# Binding a flexible-looking tail and a charged patch: a nanobody on a sulfur carrier protein

Some protein surfaces offer a binder an obvious pocket. This one offers a patch of mixed character: positively charged side chains beside exposed aromatic rings, and then a chain end that finishes in two glycines. Glycine has no side chain to grip, so a binder there must work mostly with the target's backbone.

The target is the sulfur carrier subunit of molybdopterin synthase from Symbiobacterium thermophilum, a small protein whose glycine-glycine end carries sulfur for cofactor synthesis. The binder is a nanobody, a single antibody domain that makes contact mainly through three loops, CDR1 to CDR3. Every structure and every outcome described here was computed; none was measured in a laboratory.

Target sequence: MVVKLFGNLRLHGGGSRVEVDLGEGRTVADLLDRLFALHPALRPHVVTPEGDALLPHVNIMLNGRLIRDLQGLQTPVSEQDSVAIFPPSAGG

Starting nanobody: QVQLVESGGGLVQAGGSLRLSCAASGFTGPPDIVYWYRQAPGKEREWVAAIDIAEGDAEYADSVKGRFTISRDNAKNTVYLQMNSLKPEDTAVYYCYVGLEDEYWGQGTQVTVSA

Residues are numbered sequentially along each chain, not by an antibody scheme. In the starting model, the binder's CDR2 acids D52, D57 and E59 paired with the target's R10 and K4. Its framework residue W47 packed against M61, G64 and L66, while CDR1 and CDR3 lay along the target's final stretch, from F86 to G92. Each trial below changed one or two binder residues and was compared with the running best.

## Trial 1: G99D

G99 sits in CDR3, where its backbone hydrogen-bonded to the backbone of the target's S89. The mutation put a negatively charged side chain where there had been none.

G99D is predicted to be deleterious, so the starting design remained the running best. The model could not place D99 reliably, so its contacts are unknown. A likely reason is size: there may be little room for a side chain here.

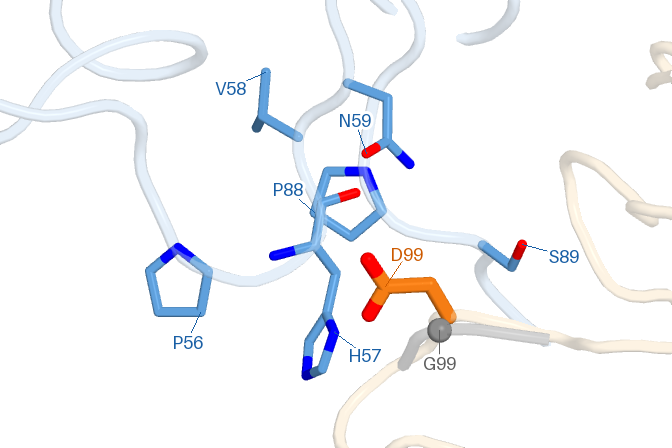
Close-up of G99D laid onto the earlier design's pose, with the old side chain in gray, the new one in orange and target residues P56, H57, V58, N59, P88 and S89 in blue. Dashes in these pictures mark polar contacts in a single prediction; some don't hold up in repeat predictions, and the text doesn't count them.

## Trial 2: G29Y/E101Y

This trial changed two loops. G29, in CDR1, made only marginal contact with the target's G91. E101, in CDR3, used its backbone to hydrogen-bond to H57.

The pair is predicted to be beneficial and became the running best. Y29 now packed against G91 and formed a backbone-to-backbone hydrogen bond with G92. Y101 kept the backbone bond to H57. Nearby, T28 gained hydrogen bonds to the backbone of G92 and D32 gained one to the backbone of A90, while I33 lost its packing on P87. The broad tyrosine ring may suit the side-chain-free glycines, but the two mutations were not separated, so neither can take the credit.

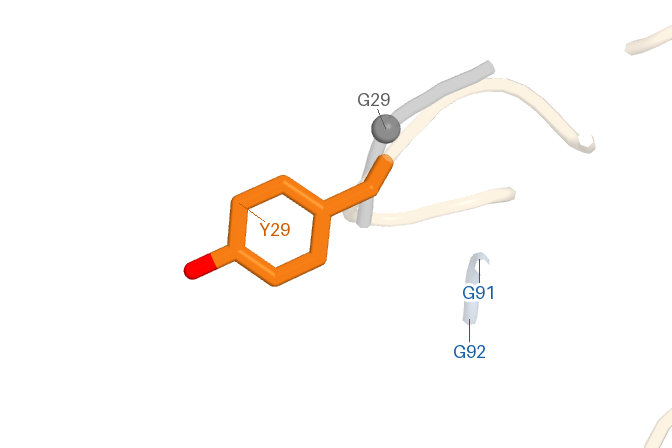
Close-up of G29Y, with target residues G91 and G92.

## Trial 3: F27L/G99T

F27, in CDR1, packed against G92, and G99 still held its backbone bond to S89. Here leucine replaced the aromatic ring and threonine replaced the glycine.

Together they are expected to hurt badly, and the running best stood. Neither new residue could be placed with confidence. Threonine, like the aspartate of trial 1, adds bulk at position 99, which may be part of the problem, but the loss of the F27 ring could matter too.

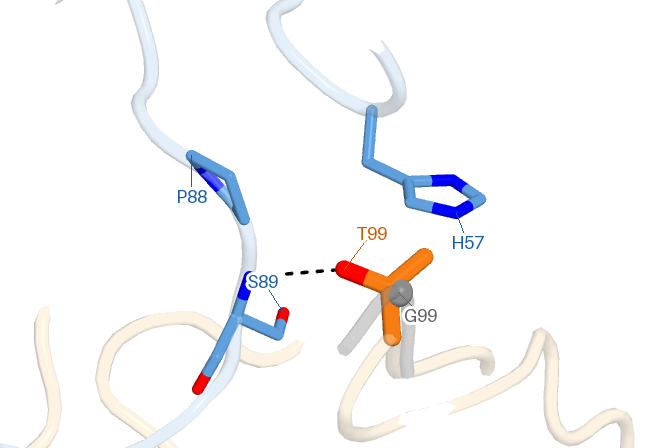
Close-up of G99T, with target residues H57, P88 and S89.

## Trial 4: D32N/Y35F

Both residues belong to CDR1. D32 packed against S89 and A90, and bonded to the backbone of A90 through both its own backbone and its side chain. Y35 packed against N59 and hydrogen-bonded to it.

The double mutation is predicted to be strongly deleterious and was not carried forward. Neither N32 nor F35 had a dependable position in the model. D32N removes a negative charge, and Y35F removes the hydroxyl group that lets tyrosine hydrogen-bond. Either loss could be responsible.

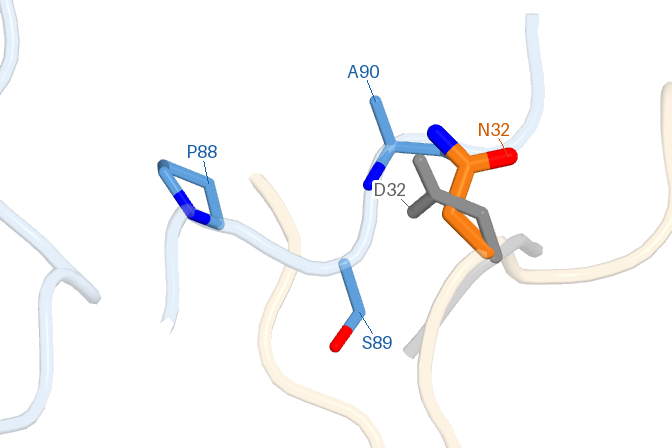
Close-up of D32N, with target residues P88, S89 and A90.

## Trial 5: A58R

A58, in CDR2, just grazed the target's F6. The mutation replaced a small, neutral residue with a long, positively charged one.

The change is expected to hurt, leaving the running best in place. R58 still only grazed F6. Elsewhere, I33 exchanged packing on S89 for packing on P87, Y35 moved from N59 to M61 and F86, and D62 lost its backbone bond to G64. Arginine probably added bulk and charge without earning a useful contact of its own.

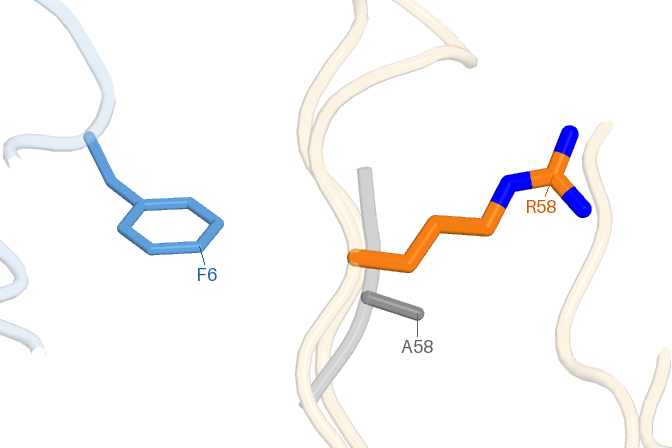
Close-up of A58R, with target residue F6.

## Trial 6: G99K

G99 was changed again, this time to lysine, which is long and positively charged. The glycine's backbone bond to S89 was still the contact at stake.

G99K is predicted to be strongly deleterious, and the running best was unchanged. K99 had no reliable position. Since a negative, a neutral and a positive side chain have now all appeared in losing designs at this position, size looks a better explanation than charge.

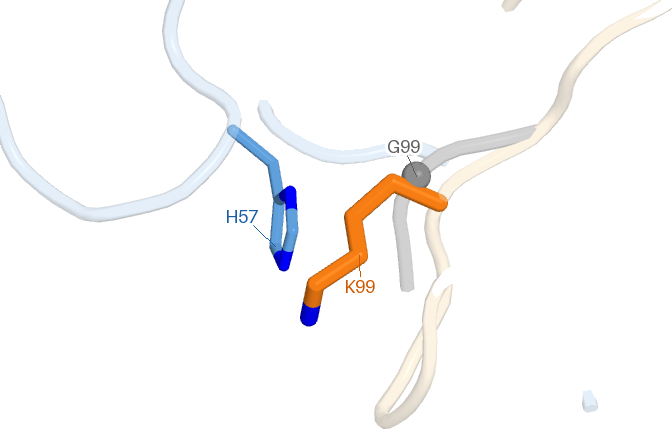
Close-up of G99K laid onto the earlier design's pose, with target residue H57.

## Trial 7: L100S

L100, next door in CDR3, packed against S89, A90 and G91, and its backbone hydrogen-bonded to H57. Serine is smaller and polar.

L100S is predicted to be highly beneficial, and it became the running best. S100 kept the backbone bond to H57 but lost the leucine's packing. F27 gained packing on G91, while Y29 lost its contacts with G91 and G92, and D32 no longer packed on S89. Fewer contacts do not explain a large gain. One possibility is that a smaller side chain fits better beside the target's tail.

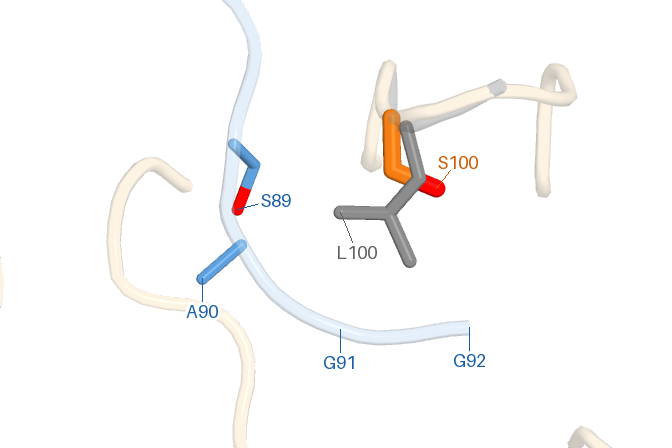
Close-up of L100S, with target residues S89, A90, G91 and G92.

## Trial 8: D52E

D52, in CDR2, formed a salt bridge with R10 and a side-chain hydrogen bond to the backbone of G7. Glutamate carries the same charge on a slightly longer side chain.

This mutation is expected to hurt, so D52 stayed. E52 kept the salt bridge and packed against F6, but lost the bond to G7. E55 also stopped packing on R10, although S100 gained a bond to the backbone of G91. The charge was preserved, so the extra length is the likely culprit.

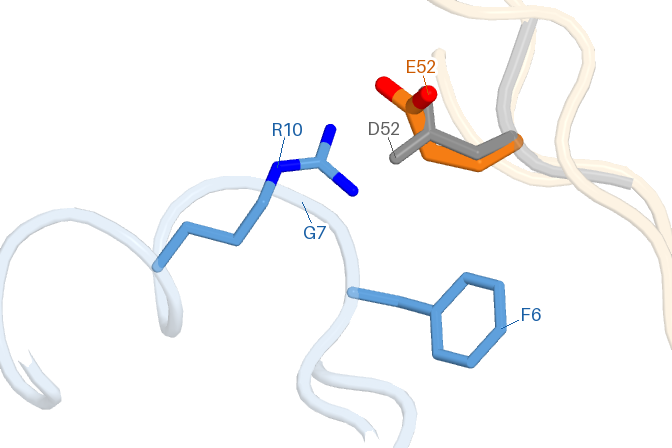
Close-up of D52E, with target residues F6, G7 and R10.

## Trial 9: S100D

S100 touched the target through its backbone bond to H57. Aspartate is a little larger than serine and negatively charged.

S100D is predicted to be strongly deleterious; the running best kept its serine. D100 actually gained contacts, packing against S89 and A90 and bonding to the backbone of G91, while its backbone still held H57. In exchange, D32 lost hydrogen bonds to S89 and the backbone of A90, and I33 lost its packing on S89. The larger side chain may have disturbed its neighbors' hold on the tail.

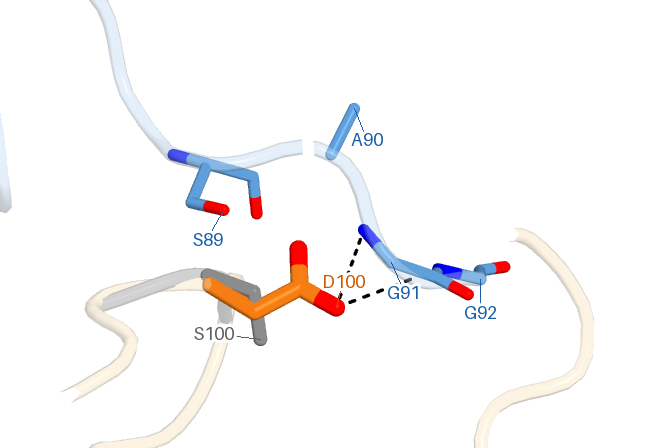
Close-up of S100D, with target residues S89, A90, G91 and G92.

## Trial 10: S100E

The same serine, with the same backbone bond to H57, was replaced by glutamate, which is longer still.

The prediction is again strongly deleterious, and the serine remained. E100 kept the H57 bond and packed against S89 and A90, but D32 and I33 lost the same contacts as with aspartate. Leucine, aspartate and glutamate are all larger than serine, and all fared worse, which fits a preference for a small residue.

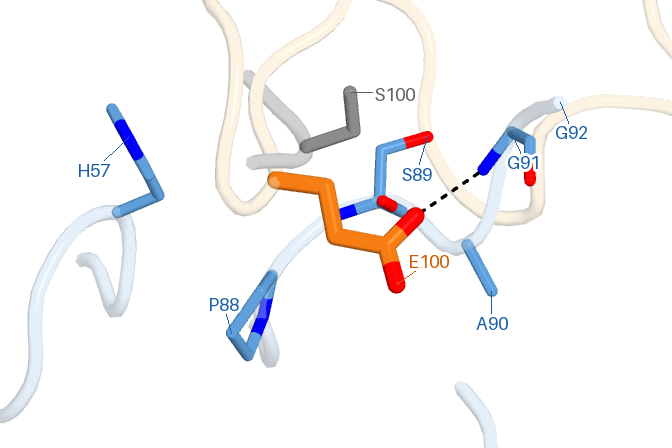
Close-up of S100E, with target residues H57, P88, S89, A90, G91 and G92.

## Trial 11: E59K/Y104L

E59, in CDR2, formed a salt bridge with K4 and packed against F6, A84 and F86. Y104, in CDR3, packed against G92. The mutations reversed a charge at one site and removed an aromatic ring at the other.

The pair is expected to be severely harmful and was dropped. Neither new residue was placed with confidence. Lysine facing the target's K4 would set two positive charges against each other, a plausible cost, but this trial cannot divide the blame.

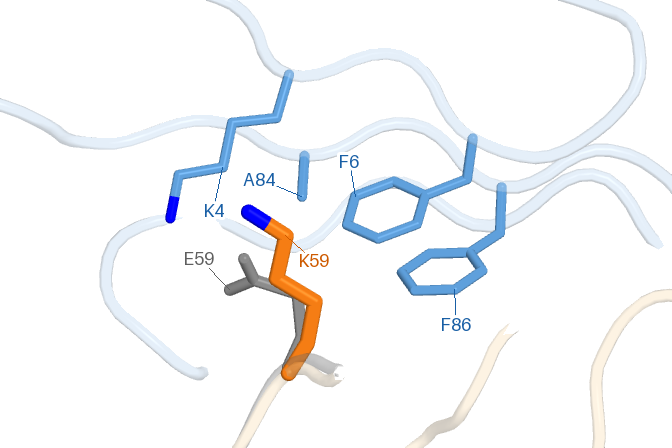
Close-up of E59K laid onto the earlier design's pose, with target residues K4, F6, A84 and F86.

## Trial 12: Y104L

Here Y104L was made alone, with E59 intact. The tyrosine's packing on G92 was again what stood to change.

Even by itself, Y104L is predicted to be strongly deleterious, and the running best held. L104 had no lasting contact with the target. Y29 regained a backbone bond to G92, but I33 lost its packing on S89. Leucine lacks tyrosine's aromatic ring and hydroxyl, and one or both probably matter. The effect of E59K alone remains unknown.

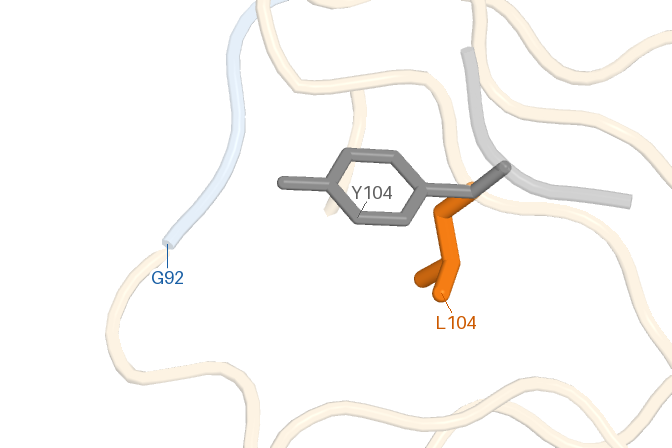
Close-up of Y104L, with target residue G92.

## Trial 13: I33S

I33, in CDR1, packed against F86 and S89, and its backbone hydrogen-bonded to S89. Serine swaps a greasy side chain for a small polar one.

I33S is predicted to be strongly deleterious, so isoleucine stayed. S33 still packed on F86 but lost both contacts with S89. D32 and S100 gained packing on S89, though D32 lost its hydrogen bond there. The likeliest cost is the loss of hydrophobic surface beside F86.

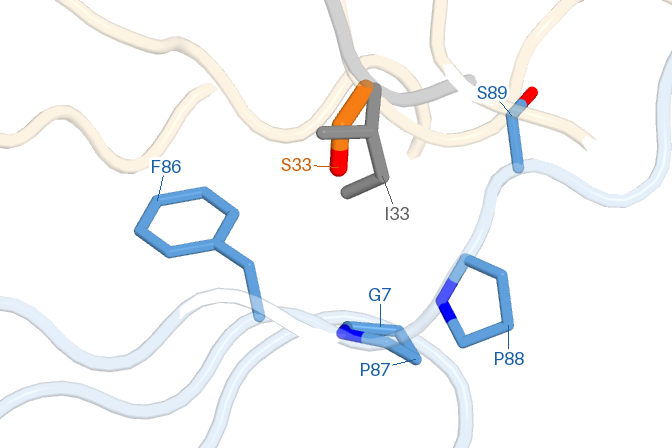
Close-up of I33S, with target residues G7, F86, P87, P88 and S89.

## Trial 14: V34M

V34, also in CDR1, had no lasting contact with the target. Methionine is likewise hydrophobic, but longer and more flexible.

V34M is predicted to be beneficial and became the running best. M34 did not touch the target either; the only change was that Y29 packed on G91 again. The contacts say little about why this helped, though an indirect effect through the binder itself is possible.

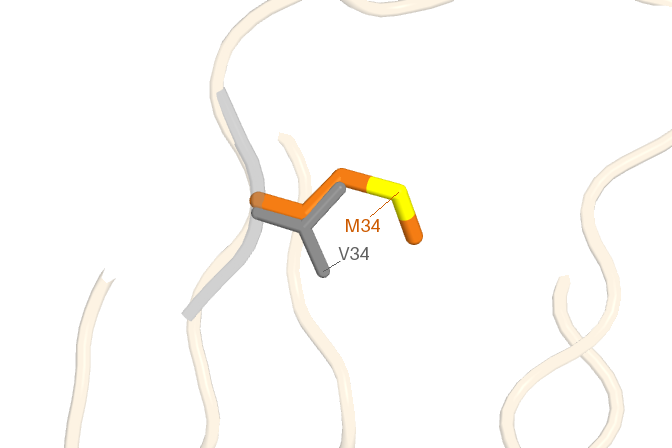
Close-up of V34M, where no target residue is close enough to be drawn.

## Trial 15: V98N

V98, in CDR3, lightly brushed S89 and A90. Asparagine is similar in size but polar.

The mutation is expected to hurt badly, and valine was retained. N98 gained a hydrogen bond to S89, and D32 gained packing there, while I33 lost its packing on P87. The new bond evidently did not rescue the prediction; the loss of a hydrophobic side chain may be the reason.

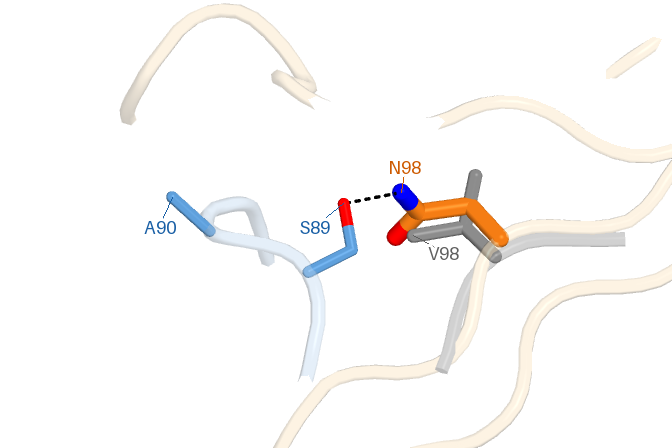
Close-up of V98N, with target residues S89 and A90.

## Trial 16: A50T

A50, in CDR2, packed against F86. Threonine is slightly larger and brings a hydroxyl group.

A50T is predicted to be neutral, so the running best was kept as it was. T50 packed on F86 just as alanine had, which is consistent with the lack of any clear effect.

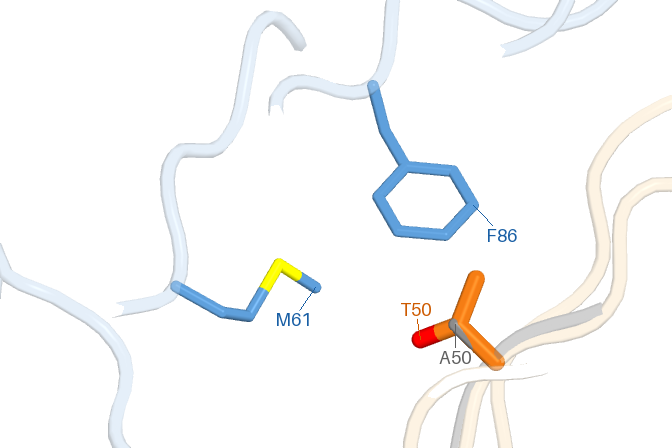
Close-up of A50T, with target residues M61 and F86.

## The final design

The overall best was the design from trial 14, carrying G29Y, E101Y, L100S and V34M. It is predicted to be far better than the starting nanobody, and its interface was modelled with confidence.

Final nanobody: QVQLVESGGGLVQAGGSLRLSCAASGFTYPPDIMYWYRQAPGKEREWVAAIDIAEGDAEYADSVKGRFTISRDNAKNTVYLQMNSLKPEDTAVYYCYVGSYDEYWGQGTQVTVSA

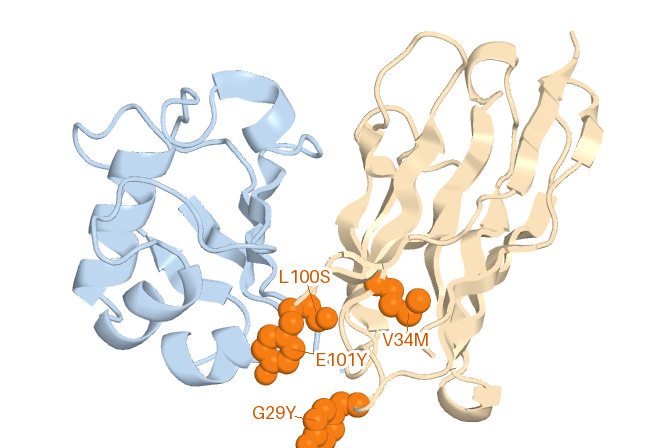
The whole final complex, with the target in pale blue, the binder in pale orange and the side chains that differ from the start as orange spheres.

## What this target wants from a binder

Along the target's tail, the predictions favor small residues in the middle of CDR3. Position 99 did best as glycine, with its backbone bonded to S89; aspartate and lysine each looked harmful there, and threonine lost in a pair. Position 100 did best as serine, ahead of leucine, aspartate and glutamate. The acids made more contacts and still did far worse, so a contact count is a poor guide here.

Around those small residues, the predictions favor larger ones. Y104 should stay aromatic beside G92, at least in preference to leucine. I33 should stay hydrophobic against F86, and V98 is better left as valine than made polar. Tyrosine at 29 is promising beside G91 and G92, but it arrived together with E101Y, so its own value is unproven. D32 and Y35 are sensibly kept, although they were only tested together.

On the charged side, acids suit K4 and R10. At position 52 the shorter aspartate is favored over glutamate, probably because it also reaches the backbone of G7. E59 sits well against K4, but its replacement was never tested alone. A bulky positive residue at 58 is best avoided, while position 50 appears to tolerate either alanine or threonine. V34M is a reminder that a residue with no target contact can still shift a prediction, for reasons the contacts do not show.